An antibody Fv against a halobacterial ArsR/SmtB family transcription factor

The starting design was an antibody Fv whose heavy chain (HC) and light chain (LC) sat against helices and a short loop of an ArsR/SmtB family transcription factor from Halobacteria. All structures and effects described here came from comparing computed predictions, and none was measured.

Target sequence: MAQTHPPQRPDKTRAGPEETIQATELVALLDDEHAREIITAISEEAKAAREIVTECNSSRPTVYRRLNRLQEAGLVTTAMRYDSDGHHCKTFRLRYDSASIRLGADGLCCTVEASDS

Starting design: VH: DVQLQESGPSLVKPSQTLSLTCSVTGDSIADKYWSWIRKFPGNRLEYMGYVHDPENIFYNPSLKSRISITRDTSKNQYYLDLNSVTTEDTATYYCANDDLDYWGQGTLVTVSA VL: DIVLTQSPATLSVTPGNSVSLSCRASQSVSDDFHWYQQKSHESPRLLIKYISERVSGIPSRFSGSGSGTDFTLSINSVETEDFGMYFCQQDYSKNRTFGGGTKLEIK

Here is the predicted structure of the unmutated complex.
């Protein structure tokens, strides 16, 4: 149904996909220290779960549980990576590089945006 | 089901290295995380650390200069070495998987002259 | 380190009665919080994971509740097999910690 649309930030060179996510869901996820650690860990490149665990100050089960929450919310996606021996592993990457929250008569509205490629 | 079993000496002298082996059956230790925990007299439990591969190891900061956790995937075993022990290291030592839902039976190690 | 403080240290109960065991964390551990039982001469046994999820095979008389920093293990109609030590544990931090334990004993 109808577009939910806070004012978009200016973008002089591109139109990336803009999507709406439940603002309360995003705030709850970002309030989680370990979710933020994961986001930081994968902000520049996709990483395997074992690499993320090394960079976070949380236990492996906690990292995996937070990765699953981020993935279920659509903020993280996966791809396969092959090493030189032909083995492969799942890697995790951010789907978006920015989020905007708008205050309005209907409360909070949140949009997310992928970077230009 | 995975099973874990600790082995090693039950008596170690002060200043020596405490060395234990955990033998894992029913699953491969490769690509998984494996833990050591100890229980002191008086029922205090202490998480000691884990090993995954050489670049993915965690040691409890209270032990970090004395502890080493290593593995041998060909034997499906992982190991605890605790250097420079004192009587305060007397405890029951457990190996466990990373979710801490599978534990060995524990082995009591006494540090005494 | 995140300190888990269990109370009471010892709880005496007549079989058939119900009890509650308390664990308080020195900071929020979110839902990364678990309960263990340890009987004499046995290894710790995971009872409840993530505050309230009973592990397969754990009787329904065990239940967990709480949030953030305050957690409770409840045992309805205690049976003789329930006596022993109970520990809380957090894995919110990489350096996992356990509470000091509550000994459940026959009154």
């Amino acid at each position: 149904m109808a577009q939910t649309h806070p004012p978009q930030r200016p973008d002089k060179t591109r139109a990336g996909p803009e999507e709406t996510i439940q603002a309360t869901e995003l705030v709850a996820l970002l309030d989680d220290e370990h979710a933020r650690e994961i986001i930081t860990a994968i902000s520049e490149e996709a990483k395997a779960a074992r690499e993320i665990v090394t960079e976070c100050n949380s236990s492996r089960p906690t990292v995996y549980r937070r990765l699953n929450r981020l993935q279920e919310a659509g903020l993280v996606t996966t791809a396969m990576r092959y090493d030189s021996d032909g083995h492969h592993c799942k890697t995790f990457r951010l789907r978006y590089d920015s989020a905007s929250i708008r205050l309005g008569a209907d409360g909070l509205c949140c949009t997310v945006e992928a970077s230009d490629s | 089901d995975v099973q874990l079993q600790e082995s090693g000496p039950s008596l170690v002298k002060p200043s020596q290295t405490l060395s234990l082996t955990c033998s894992v059956t029913g699953d491969s230790i490769a690509d998984k995380y494996w833990s050591w925990i100890r229980k002191f007299p008086g029922n205090r439990l202490e998480y000691m650390g884990y090993v995954h591969d050489p670049e993915n190891i965690f040691y409890n900061p209270s032990l970090k200069s004395r502890i080493s956790i290593t593995r041998d995937t060909s034997k499906n075993q992982y190991y605890l070495d605790l250097n420079s022990v004192t009587t305060e290291d007397t405890a029951t030592y457990y190996c466990a998987n990373d979710d801490l839902d599978y534990w060995g039976q524990g082995t009591l190690v006494t540090v005494s002259a | 380190d995140i300190v888990l403080t269990q109370s009471p240290a010892t709880l005496s109960v007549t079989p058939g009665n119900s009890v509650s065991l308390s664990c308080r964390a020195s900071q929020s551990v979110s839902d990364d919080f678990h309960w263990y039982q340890q009987k004499s001469h046995e290894s710790p046994r995971l009872l409840i994971k993530y505050i309230s999820e009973r592990v397969s095979g754990i009787p329904s008389r065990f239940s967990g509740s709480g949030s953030g920093t305050d957690f409770t293990l409840s045992i309805n109609s205690v049976e003789t097999e329930d006596f022993g030590m109970y520990f809380c544990q957090q894995d919110y931090s990489k350096n996992r910690t356990f509470g000091g334990g509550t000994k459940l004993e026959i009154k």

Numbering is sequential along each chain, and residues without an HC or LC label belong to the target.

The site was rich in arginine, which the binder met with acidic side chains. HC D98 and HC D99 formed salt bridges with R60, LC D31 with R65 and R69, LC D32 with R66, and LC E53 with R65. HC Y33 lay against V53 and R60, and HC H52 against R50. The third hypervariable loop of the LC followed the target's loop from C56 to S59 and reached E33 and H34 through LC Y92. Each step began from the best design so far, and only improvements were carried forward.

With LC K94->Y, the predicted affinity for the target fell sharply. The lysine had donated hydrogen bonds to the backbone of V53 and C56, where a helix ends and exposed carbonyls tend to favor a positive charge. Tyrosine still rested on N57 and S58, but lost those bonds and the main-chain bond to N57, which probably explained much of the drop. The bridge from HC D99 to R60 also disappeared.

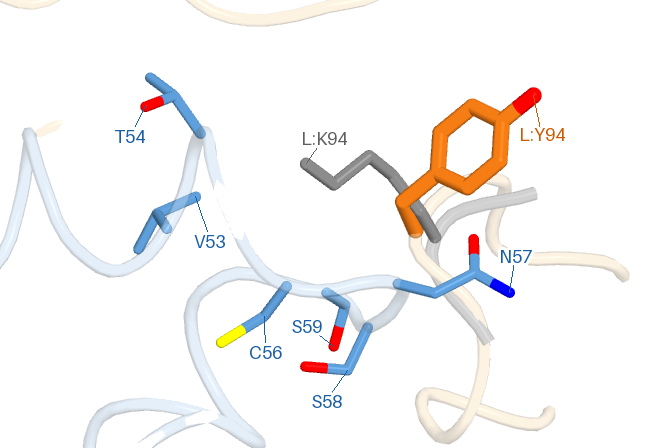
LC K94->Y beside target V53 and C56 to S59, with the old side chain in gray, the new one in orange and target residues in blue. Here and below, any dashes link polar atoms that lie close in one sampled model; only those that persist from model to model count as bonds in the text.

The combination of HC Y50->W, LC S93->G and LC K94->Q seemed to hurt predicted binding. The tryptophan settled against V53 and the glycine made a main-chain hydrogen bond with S59. Glutamine kept the bonds to C56 and N57 but not to V53, while HC Y33 slipped from V53 and HC H52 from R50. Losing the lysine's charge was a plausible cause, though the substitutions could not be judged separately.

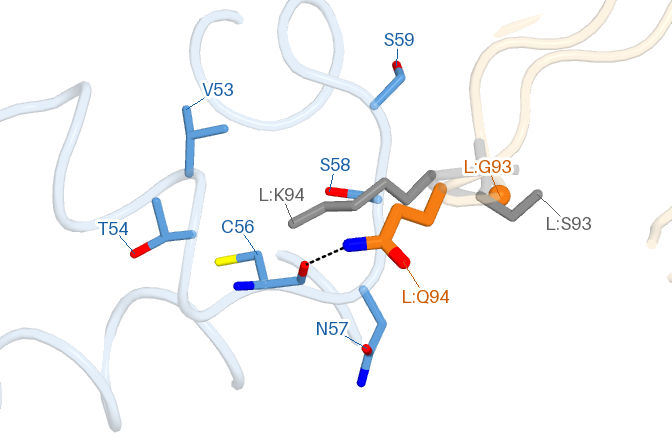
LC K94->Q and LC S93->G beside target V53, T54 and C56 to S59.

The predicted affinity of the LC S93->K variant, set against the best design so far, came out about even. Serine had only grazed N57, S58 and S59, whereas lysine formed a salt bridge with E33. An exposed ion pair may barely repay the cost of shedding water and ordering a flexible side chain. The starting design stayed in place.

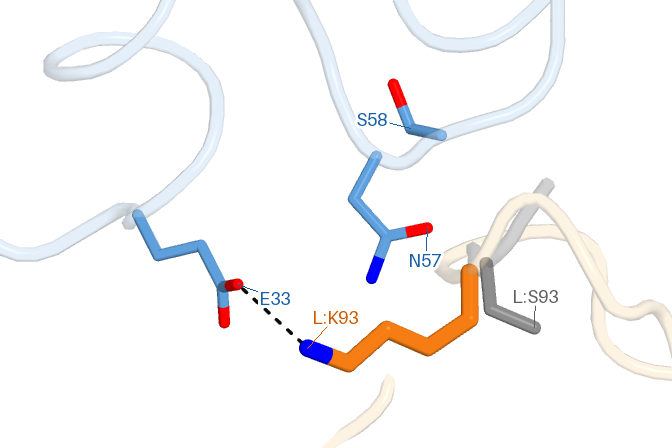
LC S93->K with target E33, N57 and S58.

Once HC H52->Q and LC K94->I were introduced, the modelled interaction weakened. Glutamine scarcely reached R50, on which the histidine had rested. Isoleucine preserved the main-chain bond to N57 and the packing along the loop, but its hydrocarbon side chain could not bond to the backbone of V53 or C56. LC Y92 also lost its hydrogen bond to E33. Either substitution could have contributed.

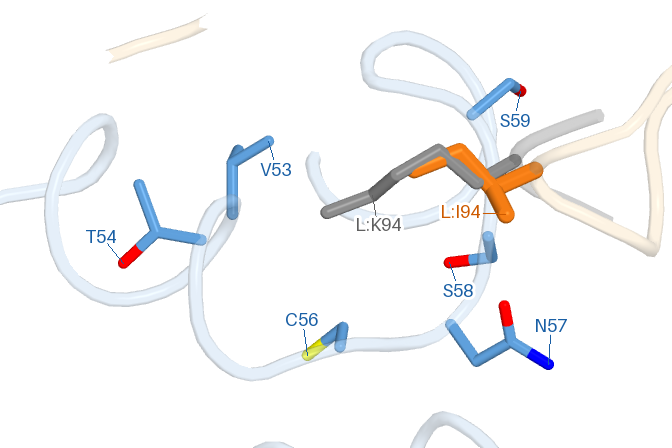
LC K94->I with target V53, T54 and C56 to S59.

With HC D98->E, the computed affinity fell steeply. Glutamate packed and paired with R60 as aspartate had, but the neighboring HC D99 lost its bridge to that arginine, and HC Y33 and HC H52 lost their packing on V53 and R50, respectively. The extra methylene group apparently disturbed a closely fitted arrangement, even though the charge was conserved.

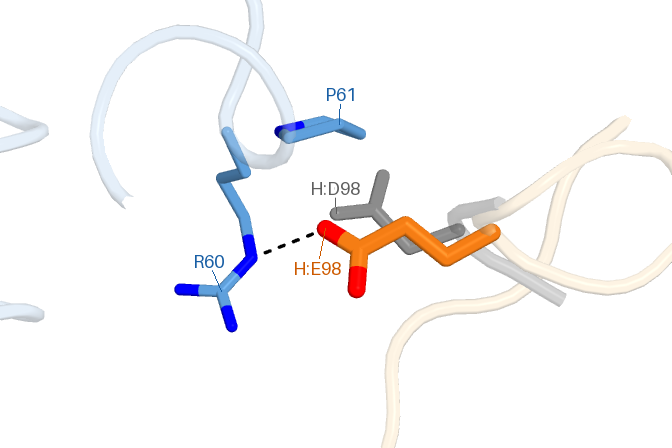
HC D98->E beside target R60 and P61.

Pairing HC D99->F with LC Y92->L appeared to hurt predicted binding badly. The variant could not be placed reliably on the target, so its contacts were unknown. The substitutions removed a carboxylate that had paired with R60 and a hydroxyl that had bonded to E33, and neither hydrophobic replacement could supply that chemistry.

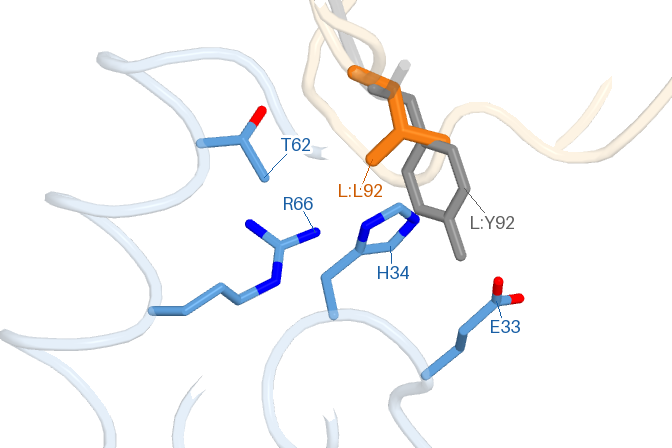
LC Y92->L with target E33, H34, T62 and R66.

The expected affinity of the LC S93->L variant came out ahead of that of the starting design. Like serine, leucine only brushed N57, S58 and S59, adding a light touch on H34. Elsewhere, HC N56 came to rest on T54 and LC D91 gained a hydrogen bond to S59. The leucine's own contacts did not explain the gain, which may have come from a small shift in seating. This became the best design so far.

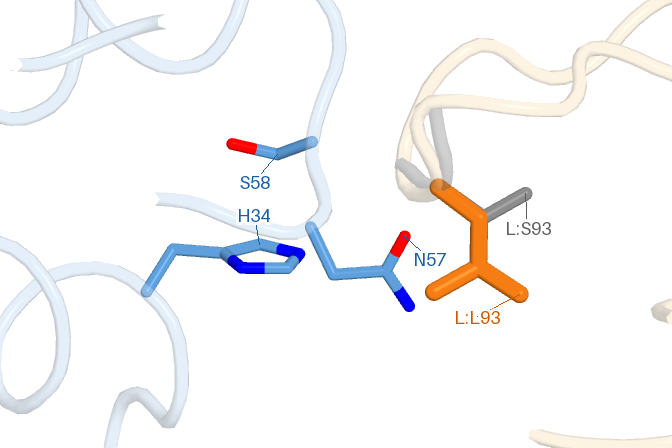
LC S93->L near target H34, N57 and S58.

Once HC H52->W and LC K94->Q were added, the predicted interaction weakened greatly. No dependable model of the complex emerged. Tryptophan may have been too bulky beside R50, and glutamine again removed the charge facing the backbone of V53 and C56, but neither explanation could be checked against contacts.

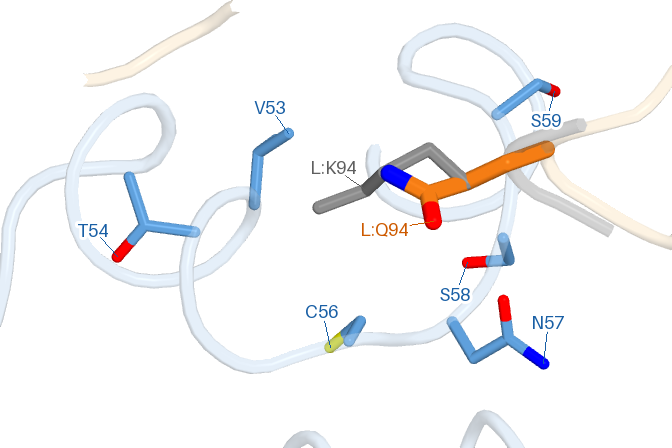
LC K94->Q with target V53, T54 and C56 to S59.

With LC D91->N, the predicted affinity stayed about where it was. Asparagine retained the backbone hydrogen bonds with S59 and T62, while giving up the aspartate's additional bond and packing at S59. This suggested that the backbone contacts mattered more here than the negative charge. The substitution was not kept at this step.

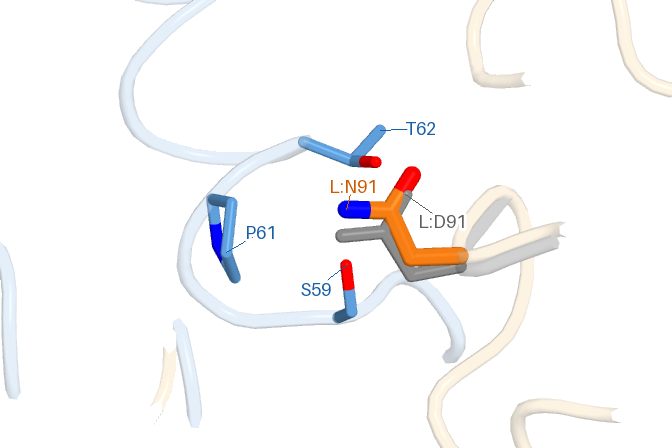
LC D91->N beside target S59, P61 and T62.

Together, HC Y33->D and LC Y92->H seemed to do great harm to modelled binding. The new aspartate bridged to R60, but it lacked the tyrosine's contact with V53, and HC D98 lost its own hold on R60. The added acid thus appeared to displace an existing partner. In the LC, histidine maintained the contacts with H34 but made no hydrogen bond to E33.

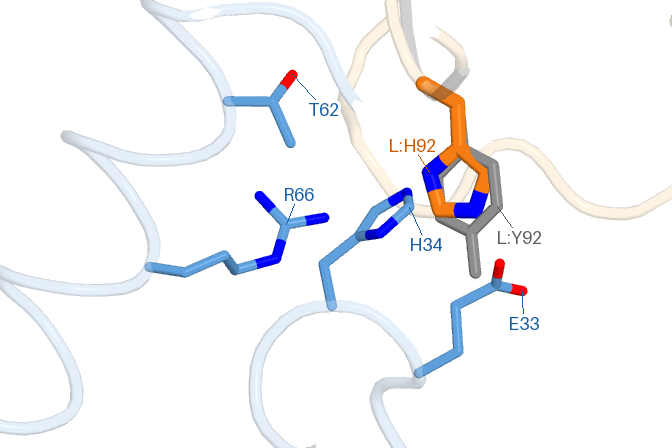
LC Y92->H with target E33, H34, T62 and R66.

The computed affinity of the variant carrying HC Y33->H and LC Y92->R came out far behind that of the best design so far. Its position on the target was too uncertain to assign contacts. Histidine offered a smaller ring to V53 and R60, and arginine brought a positive charge toward an arginine-rich surface, either of which might have been costly.

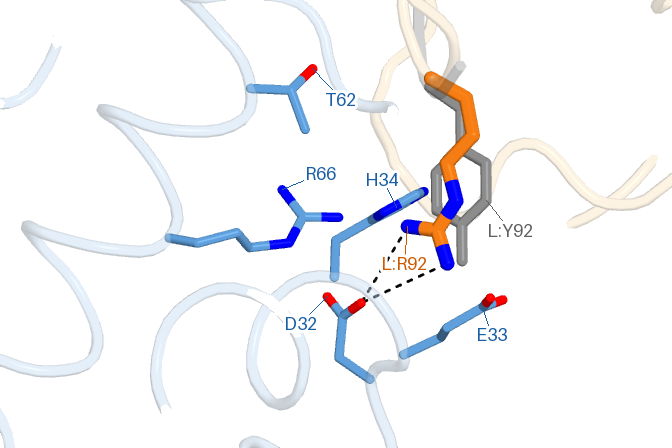
LC Y92->R with target D32, E33, H34, T62 and R66.

Once HC Y33->W and LC D31->E were introduced, the predicted interaction strengthened. Where tyrosine had touched V53 and R60, tryptophan spread across R50, R60 and Y64, its broad, electron-rich ring being well suited to arginine neighbors. Glutamate kept the bridges to R65 and R69 and also lay along R65, while LC D91 gained a backbone hydrogen bond with S58. The credit could not be divided, and both substitutions joined LC L93 in the best design so far.

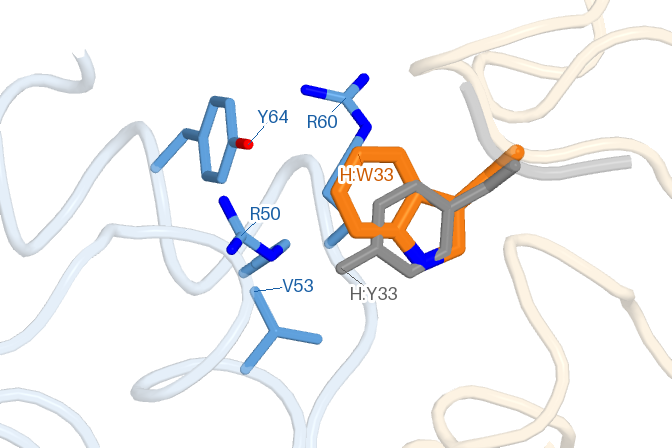
HC Y33->W among target R50, V53, R60 and Y64.

With LC R96->A, the expected affinity fell. Arginine had made only glancing contact with S59 and P61, and alanine made none that lasted. However, LC D91 and LC Y92 lost their backbone hydrogen bonds with S58, and HC N56 left T54. The arginine may therefore have supported the shape of its own loop.

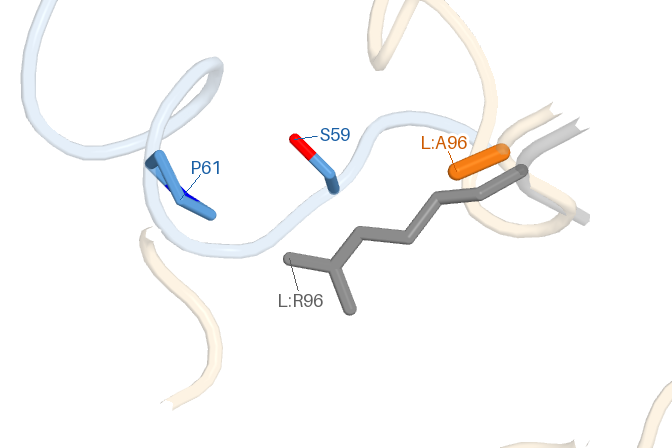
LC R96->A near target S59 and P61.

Tried again on the updated design, LC D91->N seemed to matter little for predicted binding. The backbone bonds with S59 and T62 survived, while the bond with S58 and the additional contacts at S59 did not. LC Y92 also lost its bond with S58, and HC N56 its contact with T54. Since similar losses had accompanied LC R96->A, they probably did not account for that decline by themselves. The aspartate was retained.

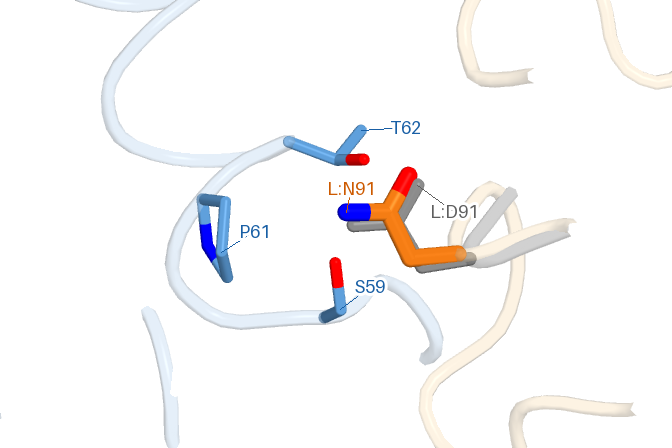
LC D91->N with target S59, P61 and T62.

The modelled affinity of the variant combining LC D91->N with LC R96->K came out behind that of the best design so far. Asparagine behaved as before, and lysine, like arginine, only skimmed S59 and P61. A new bridge from LC E31 to R66 did not compensate. Because the asparagine alone had been neutral, the lysine was the likelier cause, suggesting that arginine's shape or hydrogen bonding mattered beyond its charge.

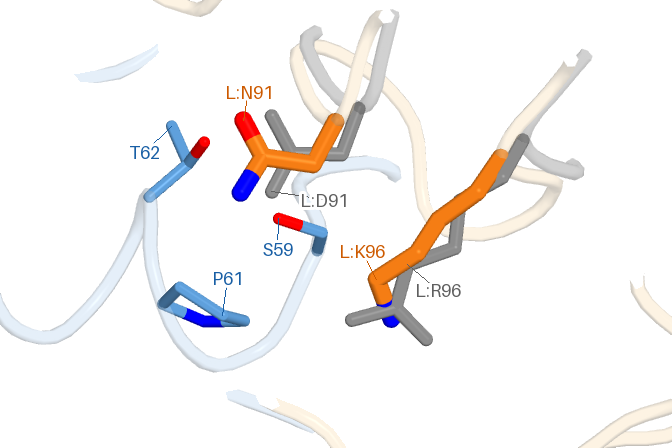
LC D91->N and LC R96->K beside target S59, P61 and T62.

Once HC D98->G and LC Y92->A were introduced, the computed interaction weakened severely. Glycine had no stable contact with the target, and HC D99 also let go of R60, stripping that arginine of its acidic partners. Alanine made a main-chain bond with S59 but lost the tyrosine's contacts with E33, H34 and S58. Damage in both regions probably contributed.

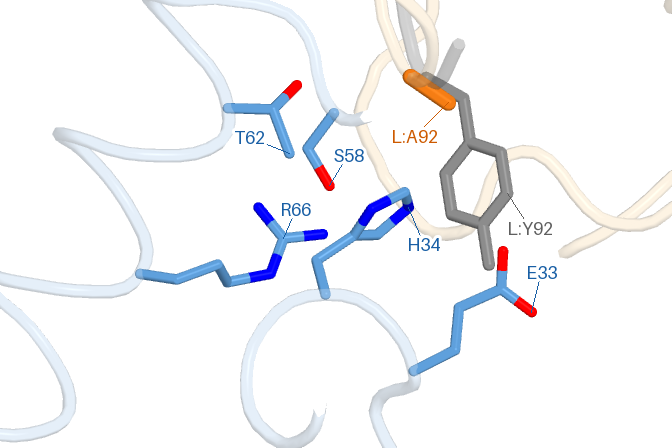
LC Y92->A with target E33, H34, S58, T62 and R66.

With HC H52->L, LC D91->N and LC L93->Y, the predicted affinity rose. Leucine packed against R50, which the histidine by then hardly reached. LC Y93 lay against E33 and H34 and took over the hydrogen bond to the E33 side chain from LC Y92. Asparagine preserved the backbone bonds with S59 and T62, while HC N56 gained a hydrogen bond to T54 and LC E31 a bridge to R66. The asparagine's earlier neutrality pointed toward the other two substitutions, though neither was tested alone. All three were kept.

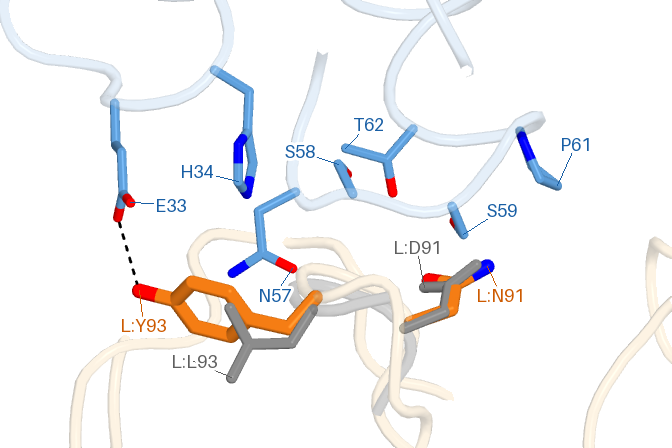
LC D91->N and LC L93->Y with target E33, H34, N57 to S59, P61 and T62.

That step gave the best design overall, which differed from the start by HC Y33->W, HC H52->L, LC D31->E, LC D91->N and LC S93->Y. It was predicted to bind far better than the starting design, and its interface was modelled with confidence.

Final design: VH: DVQLQESGPSLVKPSQTLSLTCSVTGDSIADKWWSWIRKFPGNRLEYMGYVLDPENIFYNPSLKSRISITRDTSKNQYYLDLNSVTTEDTATYYCANDDLDYWGQGTLVTVSA VL: DIVLTQSPATLSVTPGNSVSLSCRASQSVSEDFHWYQQKSHESPRLLIKYISERVSGIPSRFSGSGSGTDFTLSINSVETEDFGMYFCQQNYYKNRTFGGGTKLEIK

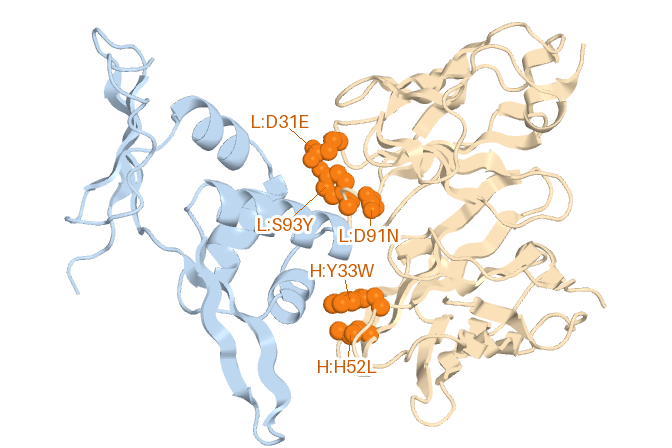
The whole final complex, with the target in pale blue, the binder in pale orange and the side chains that differ from the start as orange spheres.

The predictions favored a binder that met the target's arginines with well-placed acids and broad packing surfaces. Aspartates at HC 98 and HC 99 held R60, while acids at LC 31, LC 32 and LC 53 engaged R65, R66 and R69. The favored combinations put glutamate at LC 31, tryptophan at HC 33 across R50, V53 and R60, and leucine at HC 52 against R50. Along the target's loop, the predictions favored lysine at LC 94 for the backbone carbonyls and arginine at LC 96 in an apparently supporting role, with either aspartate or asparagine at LC 91. Tyrosines at LC 92 and LC 93 covered the patch from D32 to H34.

The predictions argued against lengthening HC D98, replacing LC R96 even with lysine, or exchanging LC K94 for a neutral side chain. Variants that replaced LC Y92, removed an acid facing R60 or put a smaller residue at HC 33 also fared much worse, although those substitutions were only ever tried alongside others.